Target, a HEPN domain-containing protein: MSVTSNQILDTARLCLSENIESGFRSAISRAYYSMLHESISSLTAIPHFTHEHHKNTVGYMSTPSECKSEPYPTNTLKSLAFVLRQWRDARNEADYDLTNVTVSKEMGQDAIEAAELYFERWEQLKSARAS

Starting nanobody: QVQLVESGGGLVQAGGSLKVSCAASGRTSDINSMAWFRQAPGKEREFVSGIDHRGSTYYADSVKGRFTISRDNTKNTVSLQMDSLKPEDTAVYYCAAGYVTKRLLRNPKYWEYWGQGTQVTVSS

A model of the two together, with the target as the first chain:
């Protein structure tokens, strides 16, 4: 593996430290992708998607009939999908709305902290399945 | 799924006290934080108080020193003791629960579970 989800989050922190709005936007984007890839790497039965990874991953985790073969409680996966969806929408704004949205350093820090908690939640979930 | 049920709302005169409570049931392992929000007619839902996964408490400036949040983890219950009530505290009070960081507690967007609300009315 060339890059881990944690290394993507490290890049988000570097982007935030640039102290310019384009850096804050990039921090949100990298924090979101760190959460997305942590989810994909932690799931055991997720289909390989050729496109639309954002939509398909959230859809999979939020739909019990699709993710019921996972070794994790379906309601917990749905709760994680709720978080992932919120930050996907924030990333869409940060990446694509260059004229009507201003992104602050605080908003970038919020994304990084959300990703840190998301990683902790996944770690707890993966540890519980080992028993 | 987590379900939240508020209780304890009512009518009280200014300067009085009231305690609202919220009981969480269901898959409570999916939550680590709880909060109170309120919404007055014609206004946006606003943060009142919260308690994070470490037990640290947070308050809106308008209620600091008058309101006290507490949590009973053995009963999955959060309570808000409201003292020195003012007419501007009149609102529907909503319990929220989720997996939320301390920086995001104040933003209603990041809370997954909500109660139906309990009315608090403070008369002059």
């Amino acid at each position: 593996m060339s890059v881990t989800s944690n290394q993507i989050l490290d890049t988000a922190r570097l982007c935030l430290s640039e102290n310019i709005e384009s850096g804050f936007r990039s921090a949100i984007s990298r924090a979101y992708y760190s959460m997305l890839h942590e989810s994909i790497s932690s799931l055991t039965a997720i289909p390989h998607f050729t496109h639309e990874h954002h939509k398909n991953t959230v859809g999979y985790m939020s739909t019990p009939s699709e993710c019921k073969s996972e070794p994790y409680p379906t309601n917990t996966l749905k709760s994680l999908a709720f978080v992932l969806r919120q930050w996907r929408d924030a990333r869409n704004e940060a990446d694509y709305d260059l004229t009507n949205v201003t992104v602050s350093k605080e908003m970038g820090q919020d994304a990084i902290e959300a990703a840190e908690l998301y990683f902790e939640r996944w770690e707890q979930l993966k540890s519980a399945r080992a028993s | 799924q987590v379900q939240l049920v508020e209780s304890g709302g009512g009518l009280v005169q200014a300067g009085g006290s009231l305690k609202v409570s919220c009981a969480a049931s269901g898959r409570t392992s999916d939550i680590n934080s709880m909060a109170w929000f309120r919404q007055a007619p014609g206004k946006e839902r606003e943060f009142v108080s919260g308690i994070d996964h470490r037990g640290s408490t947070y308050y809106a400036d308008s209620v600091k020193g008058r309101f006290t949040i507490s949590r009973d983890n053995t009963k999955n219950t959060v309570s808000l003791q409201m003292d020195s009530l003012k007419p501007e505290d009149t609102a529907v009070y909503y319990c929220a629960a989720g997996y939320v960081t301390k920086r995001l507690l104040r933003n209603p967007k990041y809370w997954e579970y909500w109660g139906q609300g309990t009315q608090v009315t403070v008369s002059s």

The site is mostly helical. Binder loop CDR3 covers target Gln86, Trp87 and an acidic patch (Glu106, Asp110, Glu113), while CDR1 reaches target Pro73, Thr76 and Arg121. Numbering is sequential along each chain, and residues are the binder's unless assigned to the target.

Each mutant is made from and compared with the parent, the best design so far. All structures and changes in binding are computed, and none has been checked by experiment.

## Mutant 1

Problem: What does Arg103Thr do in CDR3?

Solution: It is computed to be strongly favorable and is carried forward. Arginine's three salt bridges to the acidic patch give way to threonine's backbone and side-chain hydrogen bonds with target Asp110 and packing against target Met107. The smaller residue probably seats the loop better.

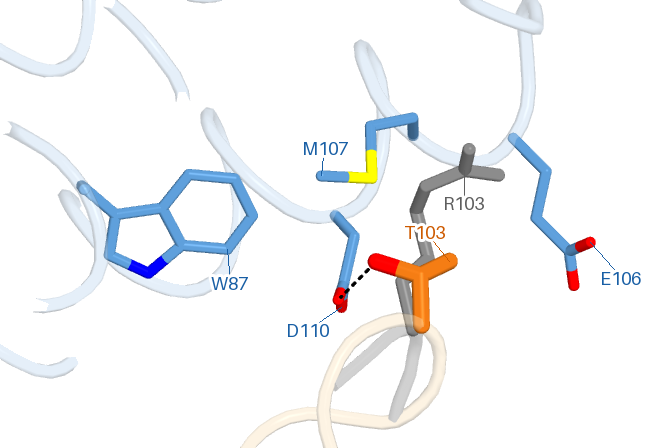
Arg103Thr, with the old side chain (gray) overlaid on the new (orange), beside target Glu106, Met107 and Asp110 (blue). Throughout, dashed lines are the polar contacts of just the one model drawn; the description keeps to bonds found in a majority of the models.

## Mutant 2

Problem: How does neighboring Lys102Ile fare?

Solution: It is predicted to be very harmful. Lysine forms a salt bridge with target Glu106, which isoleucine cannot do. That loss may explain why no reliable binding arrangement emerges.

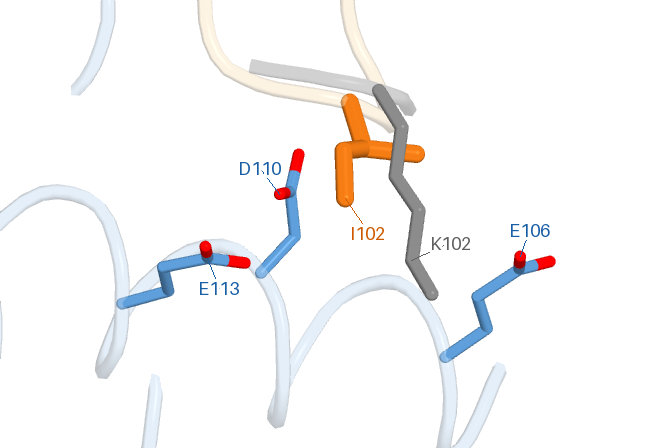
Lys102Ile, overlaid on the parent's pose, near target Glu106, Asp110 and Glu113.

## Mutant 3

Problem: What follows from Asp30Gln + Glu112Phe, in CDR1 and CDR3?

Solution: The modelled interaction gets much weaker, and placement becomes uncertain. In the parent, Asp30 pairs with target Arg121 and Glu112 hydrogen-bonds to target Ser79. Losing either acid could be responsible.

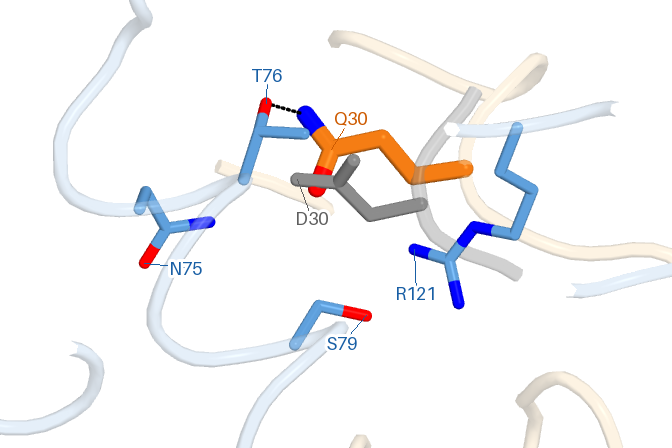
Asp30Gln near target Thr76, Ser79 and Arg121.

## Mutant 4

Problem: How does Thr103Val compare with the parent?

Solution: It is computed to be strongly unfavorable. Valine, similar in shape, keeps the packing and the backbone bond but has no hydroxyl to offer target Asp110. That side-chain hydrogen bond therefore appears important.

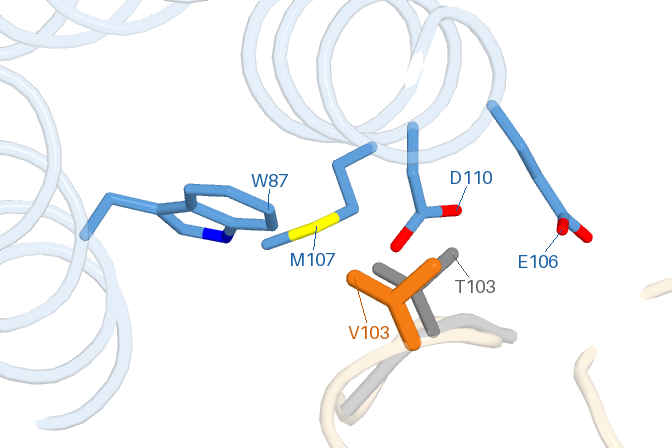
Thr103Val beside target Glu106, Met107 and Asp110.

## Mutant 5

Problem: What is the effect of Lys102Arg?

Solution: The mutation is predicted to be neutral and is not kept. Arginine preserves the salt bridge to target Glu106 and adds one to target Asp110. Asp30 meanwhile loses two hydrogen bonds, perhaps offsetting the gain.

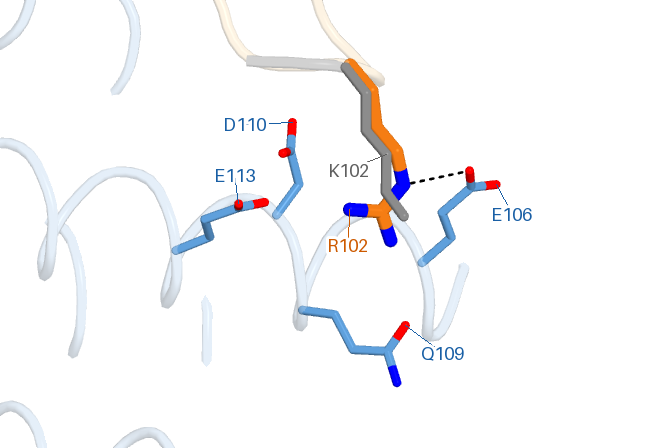
Lys102Arg with target Glu106, Gln109 and Asp110.

## Mutant 6

Problem: How does Arg27Glu + Thr101Asn, in CDR1 and CDR3, turn out?

Solution: The pair is predicted to be highly deleterious. Residue 27 reverses charge and shifts from target Pro73 to target Asn75, while residue 101 loses its hydrogen bond to target Asp110. Their effects cannot be separated.

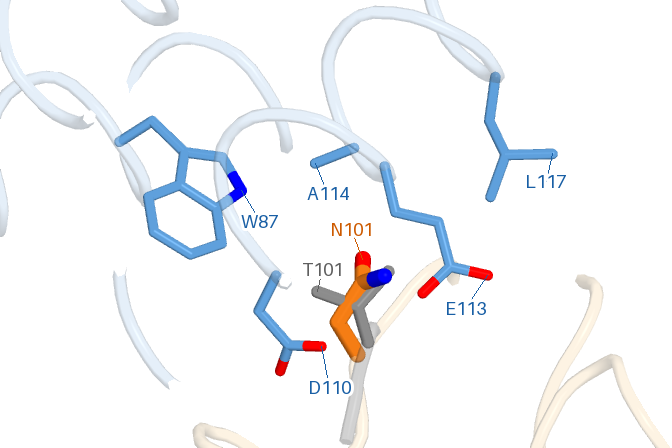
Thr101Asn near target Asp110, Glu113 and Ala114.

## Mutant 7

Problem: What happens with Val100Ile + Thr103Ile in CDR3?

Solution: The modelled interaction becomes far weaker. Residue 100 only grazes target Gln86 either way, but Ile103 leaves target Asp110 for a patch around target Ala90 and Glu93. As with valine, the missing hydroxyl is a plausible cause, though Ile100 may contribute.

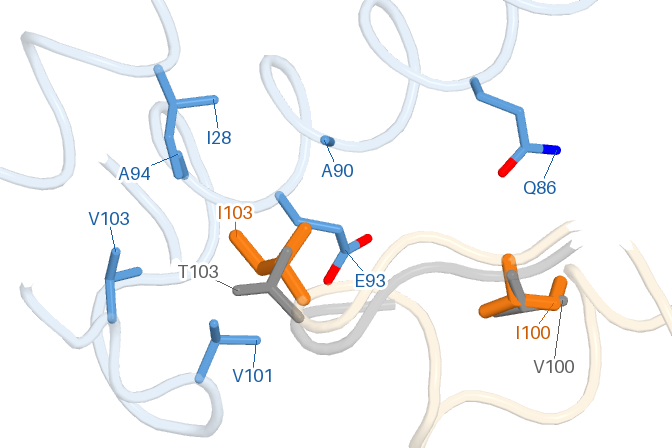
Val100Ile + Thr103Ile, with the parent overlaid, near target Gln86, Ala90 and Glu93.

## Mutant 8

Problem: What does Asp30Tyr + Tyr110Leu do?

Solution: It is computed to be very unfavorable, yielding no dependable complex. It removes both the charge that pairs with target Arg121 and the CDR3 tyrosine resting against target Gln86. Either could matter.

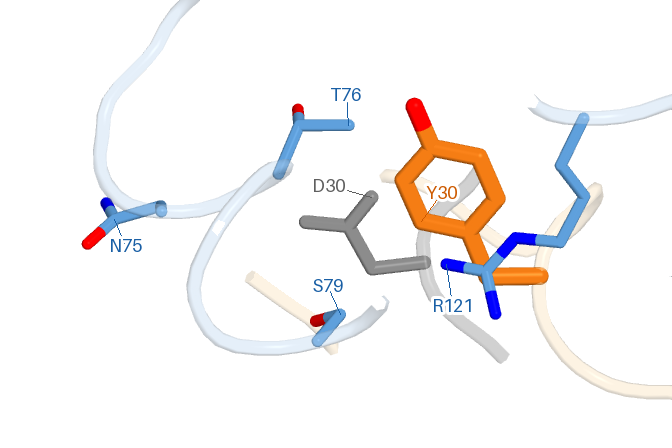
Asp30Tyr near target Thr76, Ser79 and Arg121.

## Mutant 9

Problem: How does Lys102Arg + Glu112Asp fare?

Solution: The combination is predicted to be very harmful, and the binder cannot be placed reliably. Since Lys102Arg alone is neutral, suspicion falls on Asp112, which may be too short to reach glutamate's partners, target Ser79 and Phe82.

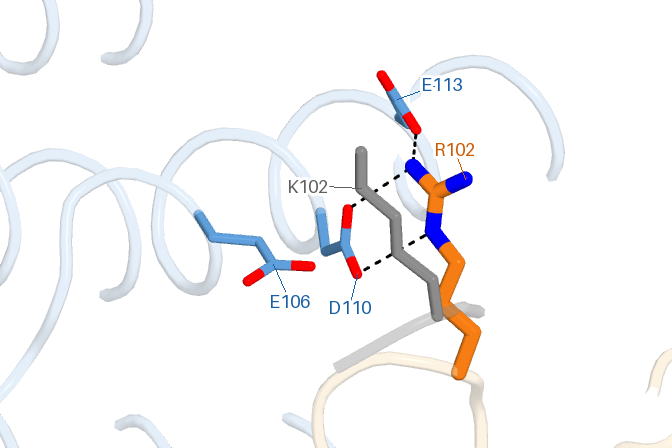
Lys102Arg beside target Glu106, Asp110 and Glu113.

## Mutant 10

Problem: What comes of Tyr99Gly + Lys102Arg in CDR3?

Solution: A much weaker modelled interaction results, with no settled pose. Tyr99 lies against target Val83 and Arg121. Glycine removes that packing and may loosen the loop, making it a likelier cause than the tolerated arginine.

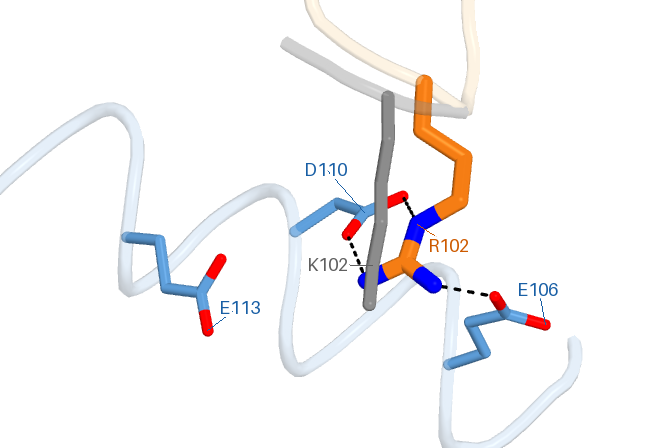
Lys102Arg near target Glu106, Asp110 and Glu113.

## Mutant 11

Problem: What is the effect of Leu104Phe in CDR3?

Solution: It is computed to be unfavorable. Phenylalanine keeps leucine's contacts with target Gln86 and Trp87 but loses target Met107, and residues 102 and 103 let go of target Glu106. The larger ring probably displaces the loop, and new contacts with target Asp89 do not compensate.

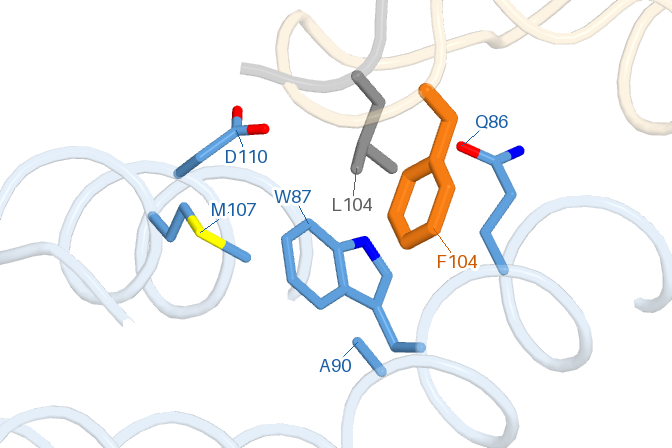
Leu104Phe among target Gln86, Trp87 and Met107.

## Mutant 12

Problem: How does Arg27Trp + Tyr99Phe turn out?

Solution: Predicted to be beneficial, this mutant becomes the parent. Trp27 retains contact with target Pro73, and Phe99 adds target Leu117 to tyrosine's partners. Better nonpolar packing is plausible at either position.

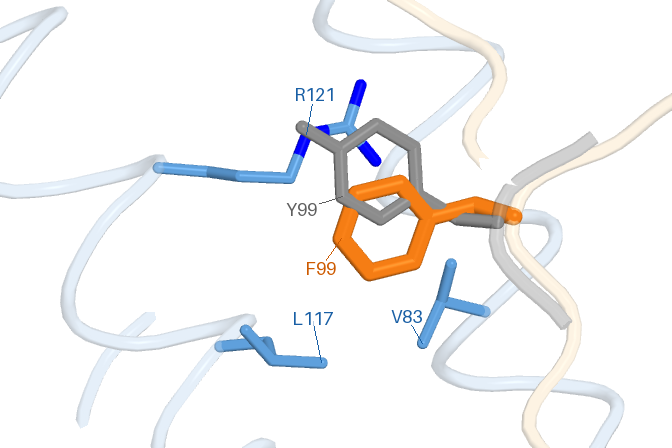
Tyr99Phe beside target Val83, Leu117 and Arg121.

## Mutant 13

Problem: What follows from Arg54Tyr + Phe99Asp, in CDR2 and CDR3?

Solution: The pair is predicted to be strongly deleterious, leaving the binding mode unresolved. Tyrosine cannot replace Arg54's salt bridge to target Glu113, and aspartate puts charge where the ring meets target Val83 and Leu117. Both may be costly.

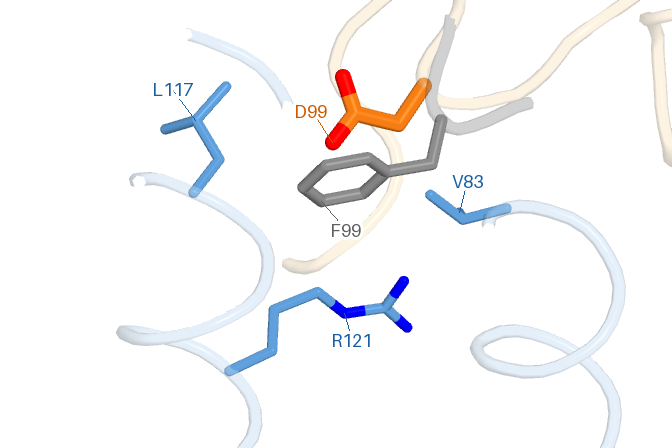
Phe99Asp, overlaid on the parent's pose, near target Val83, Leu117 and Arg121.

## Mutant 14

Problem: What does Phe99Arg + Asn107Asp do in CDR3?

Solution: The modelled interaction weakens greatly, and no convincing pose appears. Asn107 has no stable target partner, so the likelier cause is Arg99, which brings positive charge to a partly nonpolar patch beside target Arg121.

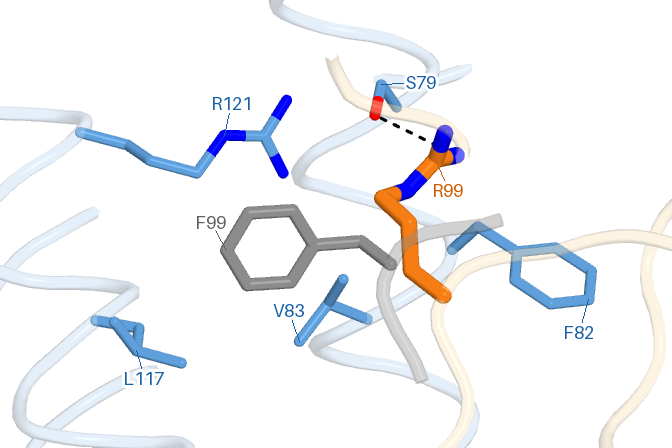
Phe99Arg near target Val83, Leu117 and Arg121.

## Mutant 15

Problem: How does Asp30Glu + Lys102Arg compare with the parent?

Solution: It is predicted to be harmless but no better, so the parent stays. Both charges are conserved, as are their salt bridges to target Arg121 and Glu106. An added hydrogen bond from Glu30 to target Thr76 brings no evident gain.

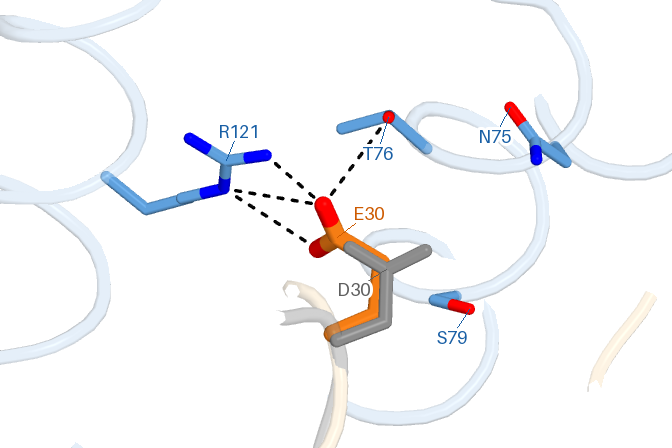
Asp30Glu with target Thr76, Ser79 and Arg121.

## Mutant 16

Problem: What happens with Asn107Asp alone?

Solution: The modelled interaction is essentially unchanged, and the mutation is not kept. Neither residue holds a lasting contact with the target. This supports Phe99Arg as the main liability in mutant 14.

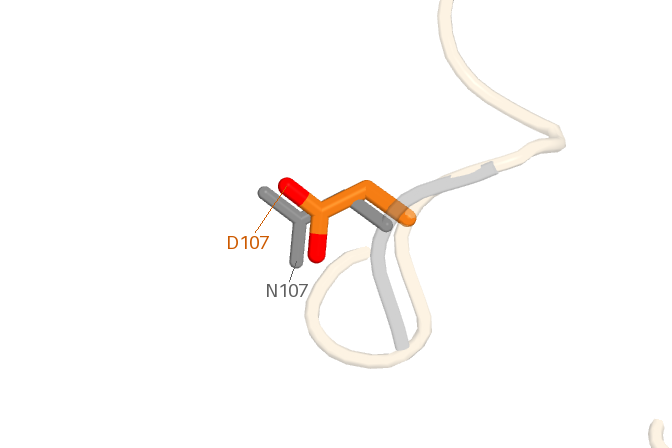
Asn107Asp, with no target residue close enough to draw.

## Mutant 17

Problem: What comes of Phe99Leu + Leu105Met in CDR3?

Solution: The pair is predicted to be helpful and is kept. Leu99 retains target Val83 and the backbone bond to target Gln86, while trading target Leu117 and Arg121 for target Ser79. Residue 105 has no steady partner before or after. These contacts do not clearly explain the gain, and neither mutation is tested alone.

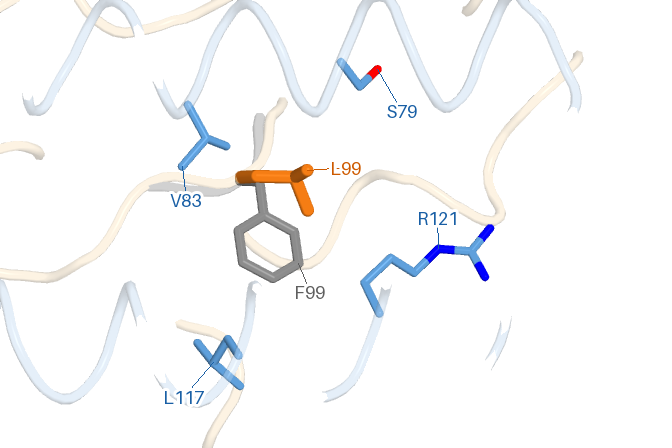
Phe99Leu among target Ser79, Val83, Leu117 and Arg121.

## What the target wants

The best design is mutant 17, computed to be far more favorable than the start. It carries Arg27Trp + Tyr99Leu + Arg103Thr + Leu105Met, and its interface is predicted with confidence.

Final sequence: QVQLVESGGGLVQAGGSLKVSCAASGWTSDINSMAWFRQAPGKEREFVSGIDHRGSTYYADSVKGRFTISRDNTKNTVSLQMDSLKPEDTAVYYCAAGLVTKTLMRNPKYWEYWGQGTQVTVSS

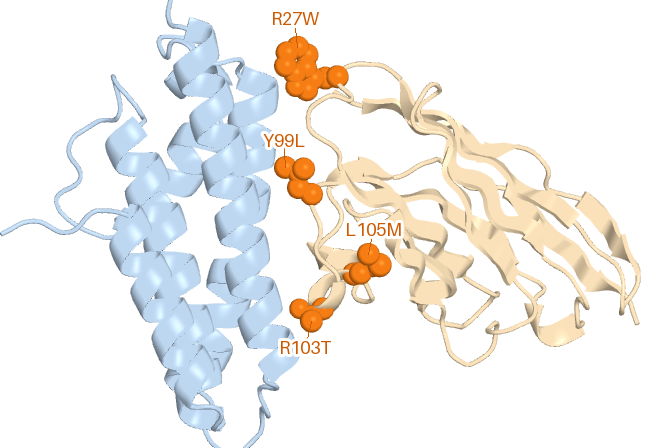
The final complex, with the target pale blue, the binder pale orange and side chains that differ from the start as orange spheres.

The predictions favor a CDR3 anchored on target Asp110 by hydrogen bonds from Thr101 and Thr103, with lysine or arginine at 102 facing target Glu106. The evidence is clearest at 103, where threonine far outperforms both arginine and valine. Nearby, they favor leucine over phenylalanine at 104, against target Trp87, and a hydrophobic leucine or phenylalanine at 99, against target Val83.

Around this core, the favored designs have an acid at 30 for target Arg121, Glu112 for target Ser79 and Phe82, Arg54 for target Glu113, and Trp27 for target Pro73. These preferences, like those at 99 and 101, rest on paired mutations and are less certain. The predictions argue against removing the hydroxyl at 103 or the charge at 102, and more tentatively against shortening Glu112 or putting glycine or a charged residue at 99.